Scientist: The site on AlpA, the prophage CP4-57 regulatory protein from Vibrionaceae, is mostly helical and mixes greasy side chains with glutamines, serines and charged groups. How does a nanobody cover the nonpolar parts while satisfying the polar ones beside them?

The target sequence: MFLSSPQSSLLRSAQAASVLGVSKATLYKHIQMGILPASIKMGPGSVAWLESELDAVISARIAGYSESDIKELVSQITAQRKLSFKEAK

The starting nanobody: QVQLQESGGGVVGPGGSLRLACAFSGRTSAIKVLAWFRQTPGEERDFVAAINSLVDLPSYGDFVEGRFTITRDNAKNTVNLQMNFLKPEDTADYYCAATVKTRRGEDELYWGQGTQVTVSS

The two are predicted to dock like this:
């Protein structure tokens, strides 16, 4: 899996939860609700979160984005990750 | 339907700079992600940079290493790629692309016609 942003730290679940100010349980619940970006698979049994993506969501919330706008942002982040693959359609 | 038109390609010496622009039109409110790719003959297109339409969250291919900057202006319907410290290895056709939401829930990827960047050694 290619990393798309060399300027961003990779965070494990505890670190990701800490950046967001929530428990690990809440982190996963919010991912399931579509209001936080899913983890990135780093290899067999290994996952991480991009700090820049989490920061983008936090900044959007501070700016007053609605829940529907946050869901759209997360959808866009997901689409953005797919473009980092070399294969072009 | 979304239409994309690149501009700004050309020939520069090593260490030089170019600014690529991409004007997009049509169903612009459906655009989710704007991106640049590049291609050399006989190779697959390589990811250069992307930015989503809602926030300033850029991402870059590994080879960019801080030399390029993607920006967007939703009011003007443009996305730009500032390319600095150009190397002969950056010689390629550069393509603007947009990920557009469809009614099926799958995204479609639209491409511009490309603009040539040549860095003479």
């Amino acid at each position: 899996m290619f990393l798309s942003s060399p300027q961003s730290s990779l965070l494990r679940s505890a670190q990701a939860a800490s950046v967001l100010g929530v428990s690990k349980a809440t982190l996963y619940k919010h991912i399931q609700m579509g209001i936080l970006p899913a983890s990135i698979k780093m290899g067999p049994g290994s996952v991480a979160w991009l700090e820049s993506e989490l920061d983008a969501v936090i900044s959007a919330r501070i700016a007053g984005y609605s829940e529907s706008d946050i869901k759209e942002l997360v959808s866009q982040i997901t689409a953005q990750r797919k473009l980092s693959f070399k294969e072009a359609k | 339907q979304v239409q994309l038109q690149e501009s700004g390609g050309g020939v520069v010496g090593p260490g030089g700079s170019l600014r690529l622009a991409c004007a997009f039109s049509g169903r612009t409110s459906a655009i989710k992600v704007l991106a640049w790719f590049r291609q050399t003959p006989g190779e697959e297109r390589d990811f250069v940079a992307a930015i989503n339409s809602l926030v300033d969250l850029p991402s870059y291919g590994d080879f960019v290493e801080g030399r390029f900057t993607i920006t967007r202006d939703n009011a003007k319907n443009t996305v730009n790629l500032q390319m600095n410290f150009l190397k002969p290895e950056d010689t390629a056709d550069y393509y603007c692309a947009a990920t557009v939401k469809t009614r099926r829930g799958e995204d479609e990827l639209y491409w511009g016609q490309g603009t040539q960047v040549t860095v003479s050694s």

Colleague: Every structure here, and every verdict on whether binding rises, falls or holds, comes from computation rather than measurement. Residues are numbered sequentially along each chain, not by an antibody scheme. In the starting model, the binder's CDR1 lies along the target helix running from Ser75 to Leu83, and its framework meets Leu83 and Ser84. CDR2 reaches from Gln76 and Gln80 across to Tyr65 and a second helix, while CDR3 touches Leu83.

Scientist: The first trial changes the binder's lysine 32 to leucine, in CDR1. What does that do?

Colleague: Lys32 hydrogen-bonds to the target's Ser75 and rests against Ser75 and Gln76. The mutant is predicted to bind worse. Leucine touches Gln76 and Ala79, but its side chain cannot hydrogen-bond, which probably accounts for the loss. The binder's Leu54 also trades its packing against Glu72 and Gln76 for Tyr65.

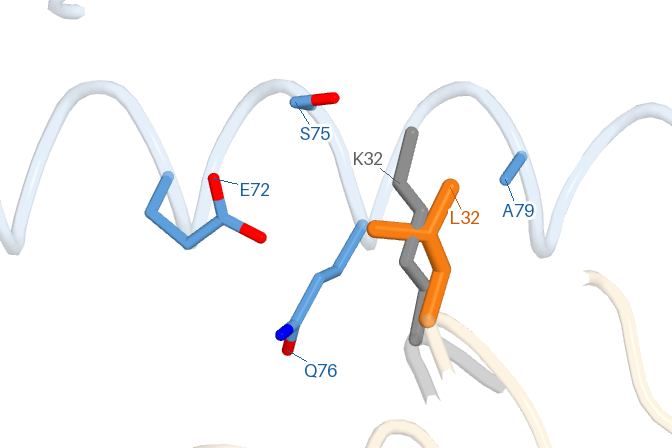
Lysine 32 to leucine near Ser75, Gln76 and Ala79, with the old side chain gray, the new one orange and target residues blue. Each close-up shows one of several predicted models, with close polar atoms joined by dashes; the text follows the consensus of the predictions, so the two can differ.

Scientist: What about threonine 99 to valine, in CDR3?

Colleague: Thr99 only grazes the target's Ala79 and Leu83. This mutation is predicted to be advantageous, and it is carried forward in the best design so far. Val99 settles against Leu83. Valine has nearly threonine's shape, with a methyl in place of the hydroxyl, so it likely offers that leucine a more compatible nonpolar surface without needing extra room.

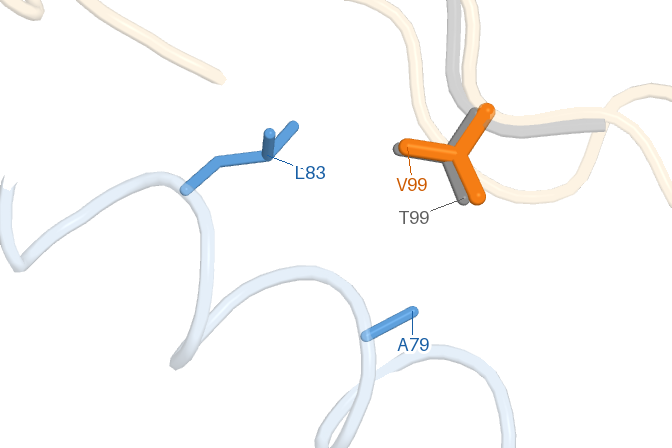
Threonine 99 to valine, with the target's Ala79 and Leu83.

Scientist: With Val99 in place, how does lysine 32 to leucine fare?

Colleague: The lysine still has its hydrogen bond to Ser75 and its contact with Ser75 and Gln76. Against the best design so far, the change is predicted to be severely damaging. Leu32 touches only Gln76, and the binder's Leu109 comes away from Leu83. The Ser75 bond disappears in both backgrounds, which suggests that it matters.

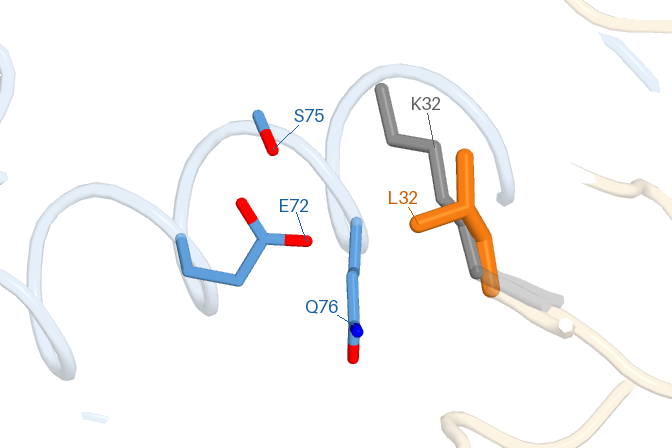
Lysine 32 to leucine, beside the target's Glu72, Ser75 and Gln76.

Scientist: And alanine 35 to glutamate, at the end of CDR1?

Colleague: Ala35 makes only glancing contact with the target's Leu83. The variant is predicted to bind far worse. No reliable bound arrangement emerges, so there are no new contacts to describe. A longer, charged side chain may be hard to fit, and costly to strip of water, so near that leucine.

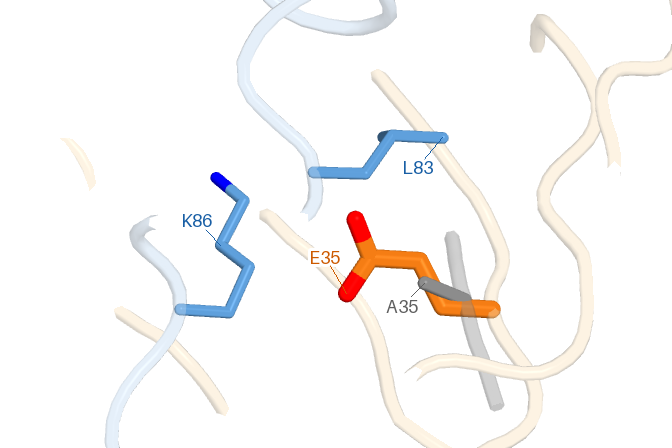
Alanine 35 to glutamate, with the target's Leu83 and Lys86.

Scientist: In CDR2, what happens on changing proline 58 to histidine?

Colleague: Pro58 just brushes the target's Gln80. The prediction is that this mutation is damaging. Histidine is equally marginal there, and the changes appear along the loop. The binder's Leu57 gains contact with Gln80, but Asn52 loses its packing against Gln76, Leu54 its backbone hydrogen bond to Gln76, and Val55 its contact with Tyr65. Proline's ring may help hold CDR2 in shape.

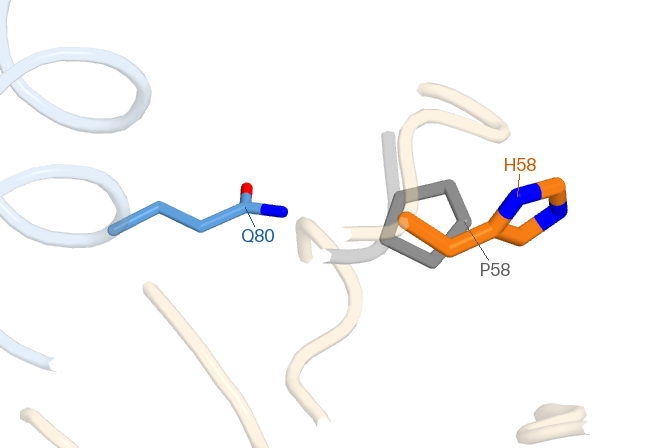
Proline 58 to histidine, next to the target's Gln80.

Scientist: How about valine 55 to proline, in the same loop?

Colleague: Val55 sits against the target's Tyr65 and Leu73. With proline, the design is predicted to bind worse. Pro55 keeps Leu73 but loses Tyr65, and the binder's Leu57 parts from Ala56. Proline is nonpolar too, but its ring folds back onto the backbone and seems to cover this patch less fully than valine's branches.

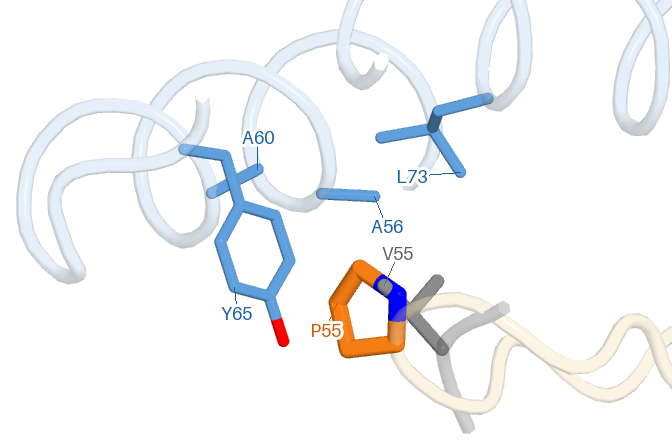
Valine 55 to proline, among the target's Ala56, Ala60, Tyr65 and Leu73.

Scientist: What does leucine 109 to phenylalanine do in CDR3?

Colleague: Leu109 leans on the target's Leu83. The swap is predicted to be strongly damaging. Phenylalanine still reaches Leu83, yet the binder's Lys32 stops packing against Ser75, Ala50 stops packing against Gln80, and Leu54 loses its backbone hydrogen bond to Gln76. The bulkier ring may change how the whole nanobody sits.

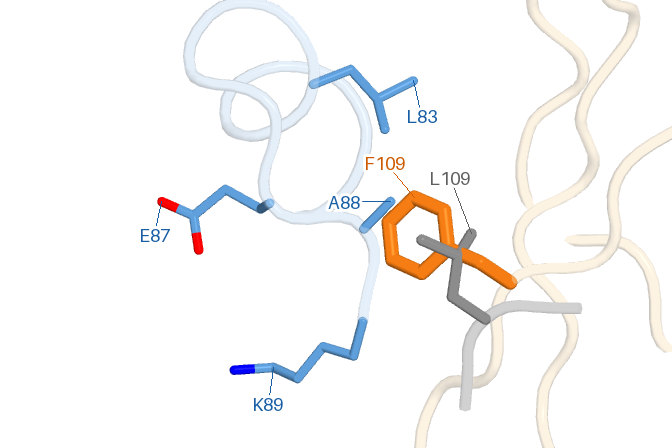
Leucine 109 to phenylalanine, with the target's Leu83, Glu87, Ala88 and Lys89.

Scientist: Take serine 59 to glycine, in CDR2. What comes of it?

Colleague: Ser59 hydrogen-bonds to the target's Gln80. Glycine is predicted to bind worse. With no side chain, it hardly meets Gln80 at all. The lost contact is a plausible cause, and a more flexible backbone could add to the cost.

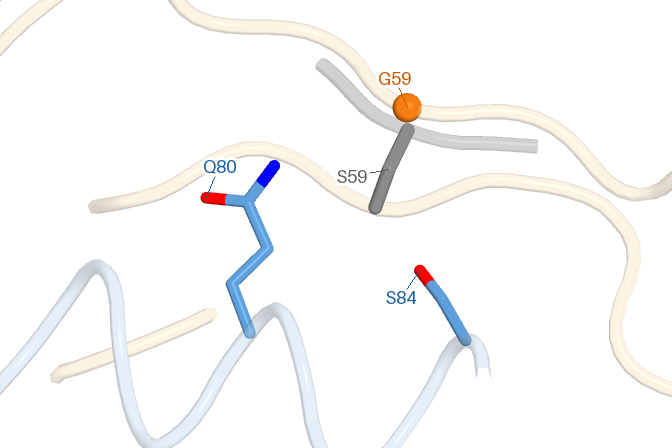
Serine 59 to glycine, near the target's Gln80 and Ser84.

Scientist: And valine 55 to glutamate?

Colleague: Here again the valine starts out against the target's Tyr65 and Leu73. Binding is predicted to be much worse, and the complex cannot be modelled with confidence. A carboxylate is presumably a poor partner for this largely nonpolar patch. Together with the proline result, that points to a need for well-fitted hydrophobic contact.

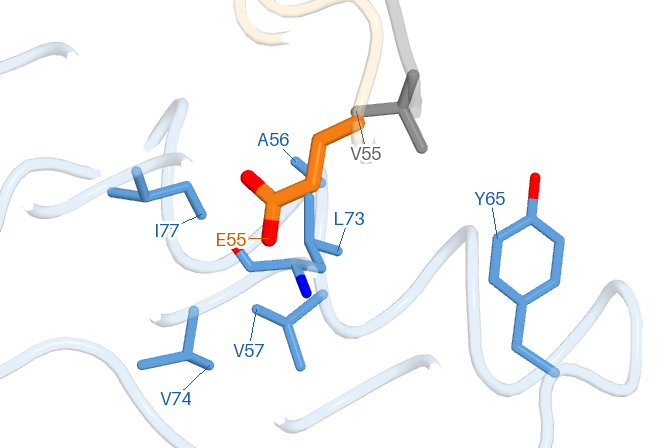
Valine 55 to glutamate, laid onto the earlier design's pose near the target's Tyr65, Leu73 and Ile77.

Scientist: What is the effect of alanine 50 to serine, in CDR2?

Colleague: Ala50 lies against the target's Gln80. The mutation is predicted to be tolerated, with about the same binding, and the best design so far keeps alanine. Ser50 forms a hydrogen bond to Gln80 while the binder's Ser59 loses its own. One bond appears simply to replace another, leaving no net gain.

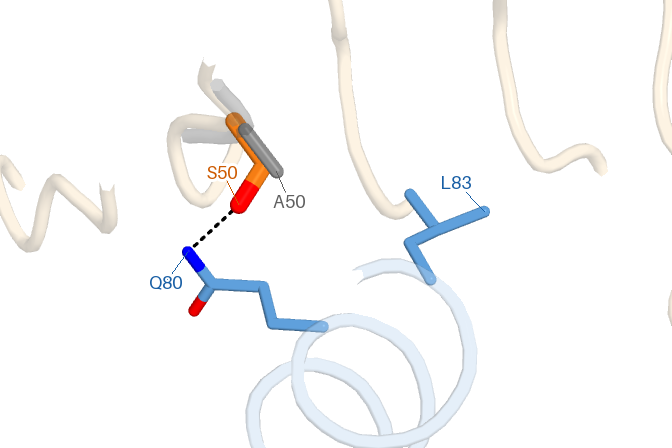
Alanine 50 to serine, with the target's Gln80 and Leu83.

Scientist: Suppose the mutation is leucine 109 to arginine?

Colleague: That replaces a side chain in contact with the target's Leu83, and it is predicted to be damaging. Arg109 forms a salt bridge with Glu87, and the binder's Glu44 also comes to touch Glu87. However, position 109 no longer covers Leu83, and Val55 loses Tyr65. The ion pair, probably exposed to water, seems not to repay the lost nonpolar contact.

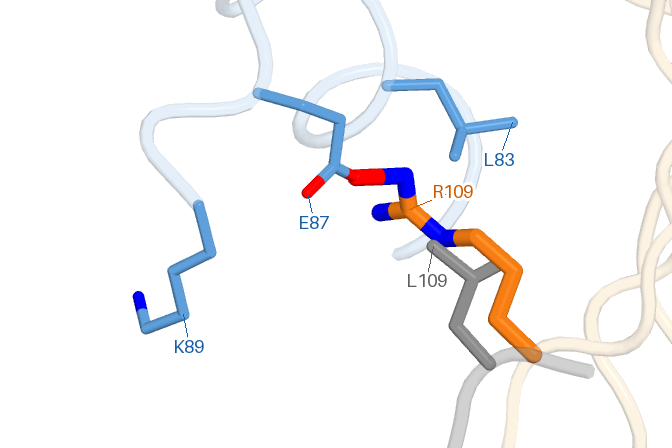
Leucine 109 to arginine, with the target's Leu83, Glu87 and Lys89.

Scientist: How does leucine 57 to asparagine turn out, in CDR2?

Colleague: Leu57 nestles among the target's Ser52, Glu53, Ala56 and Ile77, and its backbone hydrogen-bonds to Gln80. This variant is predicted to bind far worse. Its placement on the target is too uncertain to read contacts from. Leucine bridges the target's helices here, and a shorter, polar amide likely cannot fill that space as well.

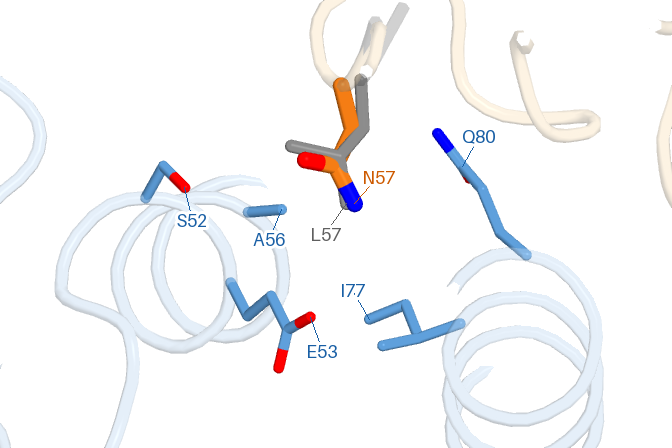
Leucine 57 to asparagine, laid onto the earlier design's pose near the target's Ser52, Glu53, Ala56, Ile77 and Gln80.

Scientist: What about leucine 54 to tyrosine, also in CDR2?

Colleague: Leu54 touches the target's Glu72, Leu73 and Gln76, with a backbone hydrogen bond to Gln76. Tyrosine is predicted to bind worse. It keeps that bond and the contacts with Glu72 and Gln76, but loses Leu73. The binder's Val55 also leaves Tyr65, and Leu109 leaves Leu83. The flat ring may fit against Leu73 less well than a branched chain does.

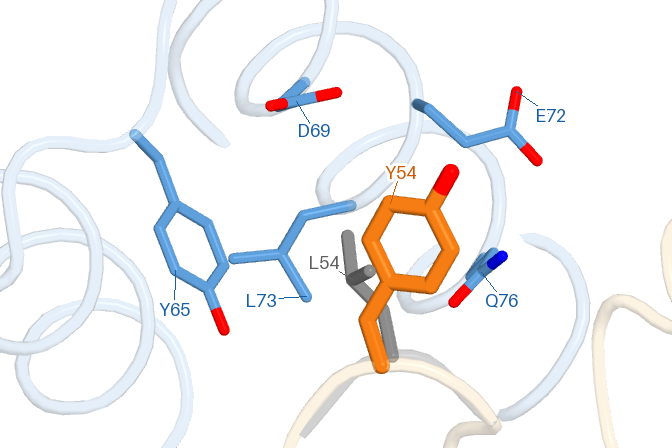
Leucine 54 to tyrosine, among the target's Tyr65, Glu72, Leu73 and Gln76.

Scientist: And leucine 109 to serine?

Colleague: The leucine's partner is still the target's Leu83. This mutation is predicted to be highly damaging, and it yields no trustworthy model of the complex. Serine is probably too small and polar to cover Leu83. Since phenylalanine also fares badly, shape seems to count here as well as hydrophobicity.

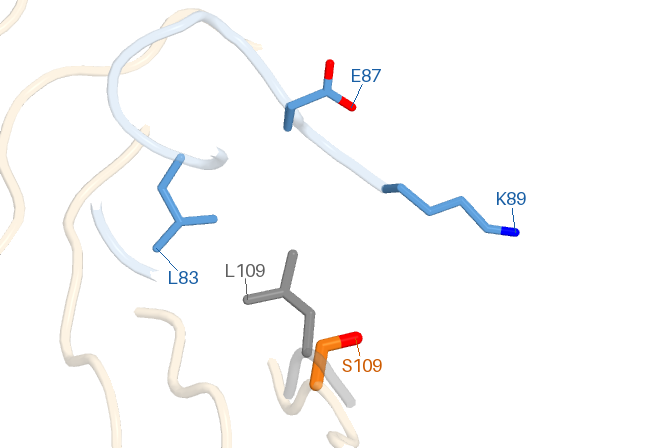
Leucine 109 to serine, laid onto the earlier design's pose near the target's Leu83, Glu87 and Lys89.

Scientist: Back in CDR1, what follows from lysine 32 to tyrosine?

Colleague: Lys32 lies along the target's Ser75 and Gln76, hydrogen-bonded to the serine. The tyrosine variant is predicted to bind much worse. Tyr32 still touches Gln76 but hydrogen-bonds to Glu72 instead. The binder's Ala50 loses its packing against Gln80, Asn52 its packing against Gln76, and Leu54 its backbone bond to Gln76. Like leucine, tyrosine gives up Ser75, and a bond elsewhere appears to be no substitute.

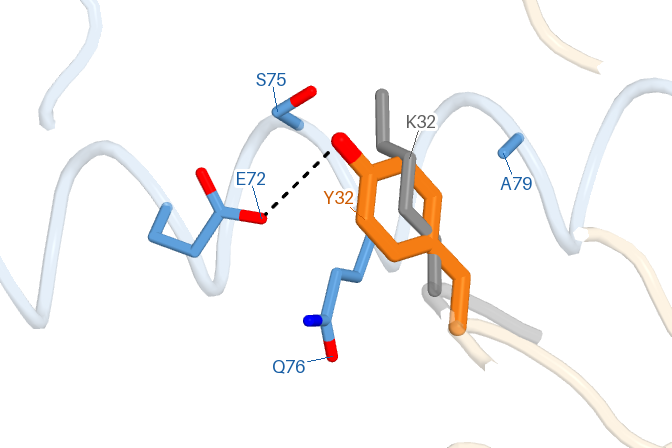
Lysine 32 to tyrosine, with the target's Glu72, Ser75, Gln76 and Ala79.

Scientist: How does the design respond to leucine 109 to proline?

Colleague: Starting from leucine against the target's Leu83, the change is predicted to be very damaging. The nanobody shifts on the target, and Pro109 meets Lys82. The binder's Lys32 and Val99 gain Ala79, and Ala97 gains Leu83, but Val33 loses both of those residues and Phe47 loses Leu83. Proline may distort CDR3 and unsettle the cluster around Leu83.

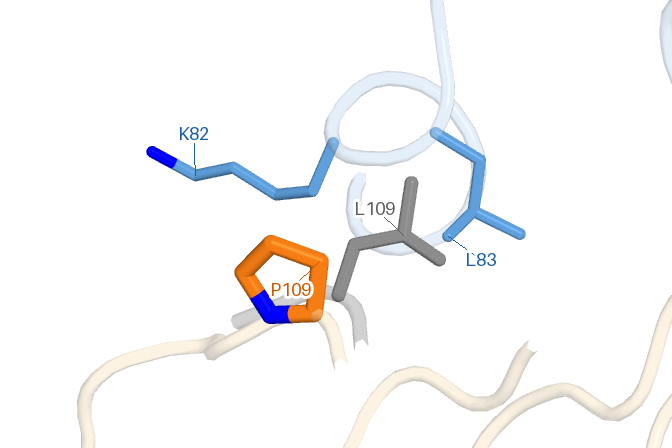
Leucine 109 to proline, with the old binder laid onto the new pose near the target's Lys82 and Leu83.

Scientist: What about asparagine 52 to leucine, in CDR2?

Colleague: In the best design so far, Asn52 rests against the target's Gln76, without the hydrogen bonds to Gln80 it has in the starting model. The mutant is predicted to bind far better, so leucine is kept. Leu52 contacts Gln76, Ile77 and Gln80. The binder's Ser59 now packs against Gln80 instead of hydrogen-bonding, and Ala50 stops packing there. Leucine likely suits the nonpolar surface formed by Ile77 and the glutamines' carbon chains better than an amide does.

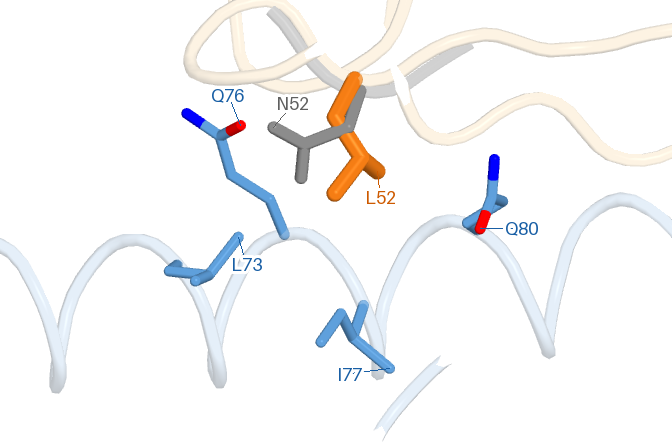
Asparagine 52 to leucine, among the target's Leu73, Gln76, Ile77 and Gln80.

Scientist: Which design is best overall?

Colleague: The one combining threonine 99 to valine with asparagine 52 to leucine. It is predicted to bind far better than the start, with a confidently modelled interface.

Its sequence: QVQLQESGGGVVGPGGSLRLACAFSGRTSAIKVLAWFRQTPGEERDFVAAILSLVDLPSYGDFVEGRFTITRDNAKNTVNLQMNFLKPEDTADYYCAAVVKTRRGEDELYWGQGTQVTVSS

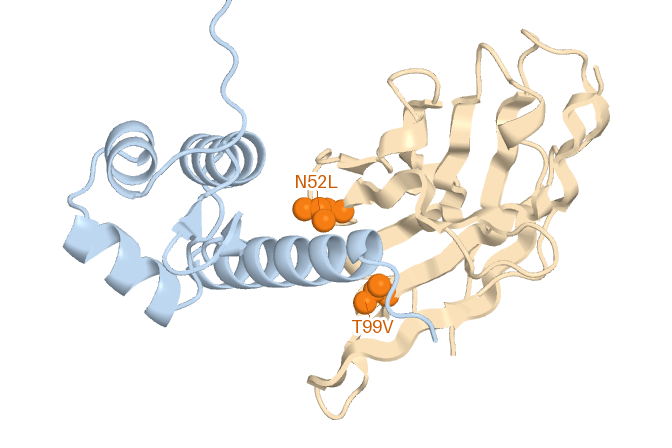
The final complex, with the target pale blue, the binder pale orange and the side chains that differ from the start as orange spheres.

Scientist: So what does this target want from a binder?

Colleague: The predictions favor snug nonpolar cover in two areas. The target's Leu83 is surrounded by the binder's Val33, Phe37, Phe47, Val99 and Leu109, with a small Ala35 nearby. In CDR2, Leu52 and Leu57 meet Ile77, while Leu54 and Val55 cover Tyr65 and Leu73.

Between these areas, the models favor polar anchors: the binder's Lys32 bonded to Ser75, Ser53 and the Leu54 backbone to Gln76, and the backbones of Ala50 and Leu57 to Gln80. They also favor keeping Pro58 and Ser59, while position 50 accepts alanine or serine. The binder's Asp46 forms a salt bridge with Lys86, though no trial tests its worth.

The predictions argue against glutamate at binder positions 35 and 55, polar replacements for Leu57 or Leu109, aromatic rings at 32, 54 and 109, and proline at 55 or 109. They favor branched aliphatic side chains that fit the existing space, over new hydrogen bonds or salt bridges that displace established contacts.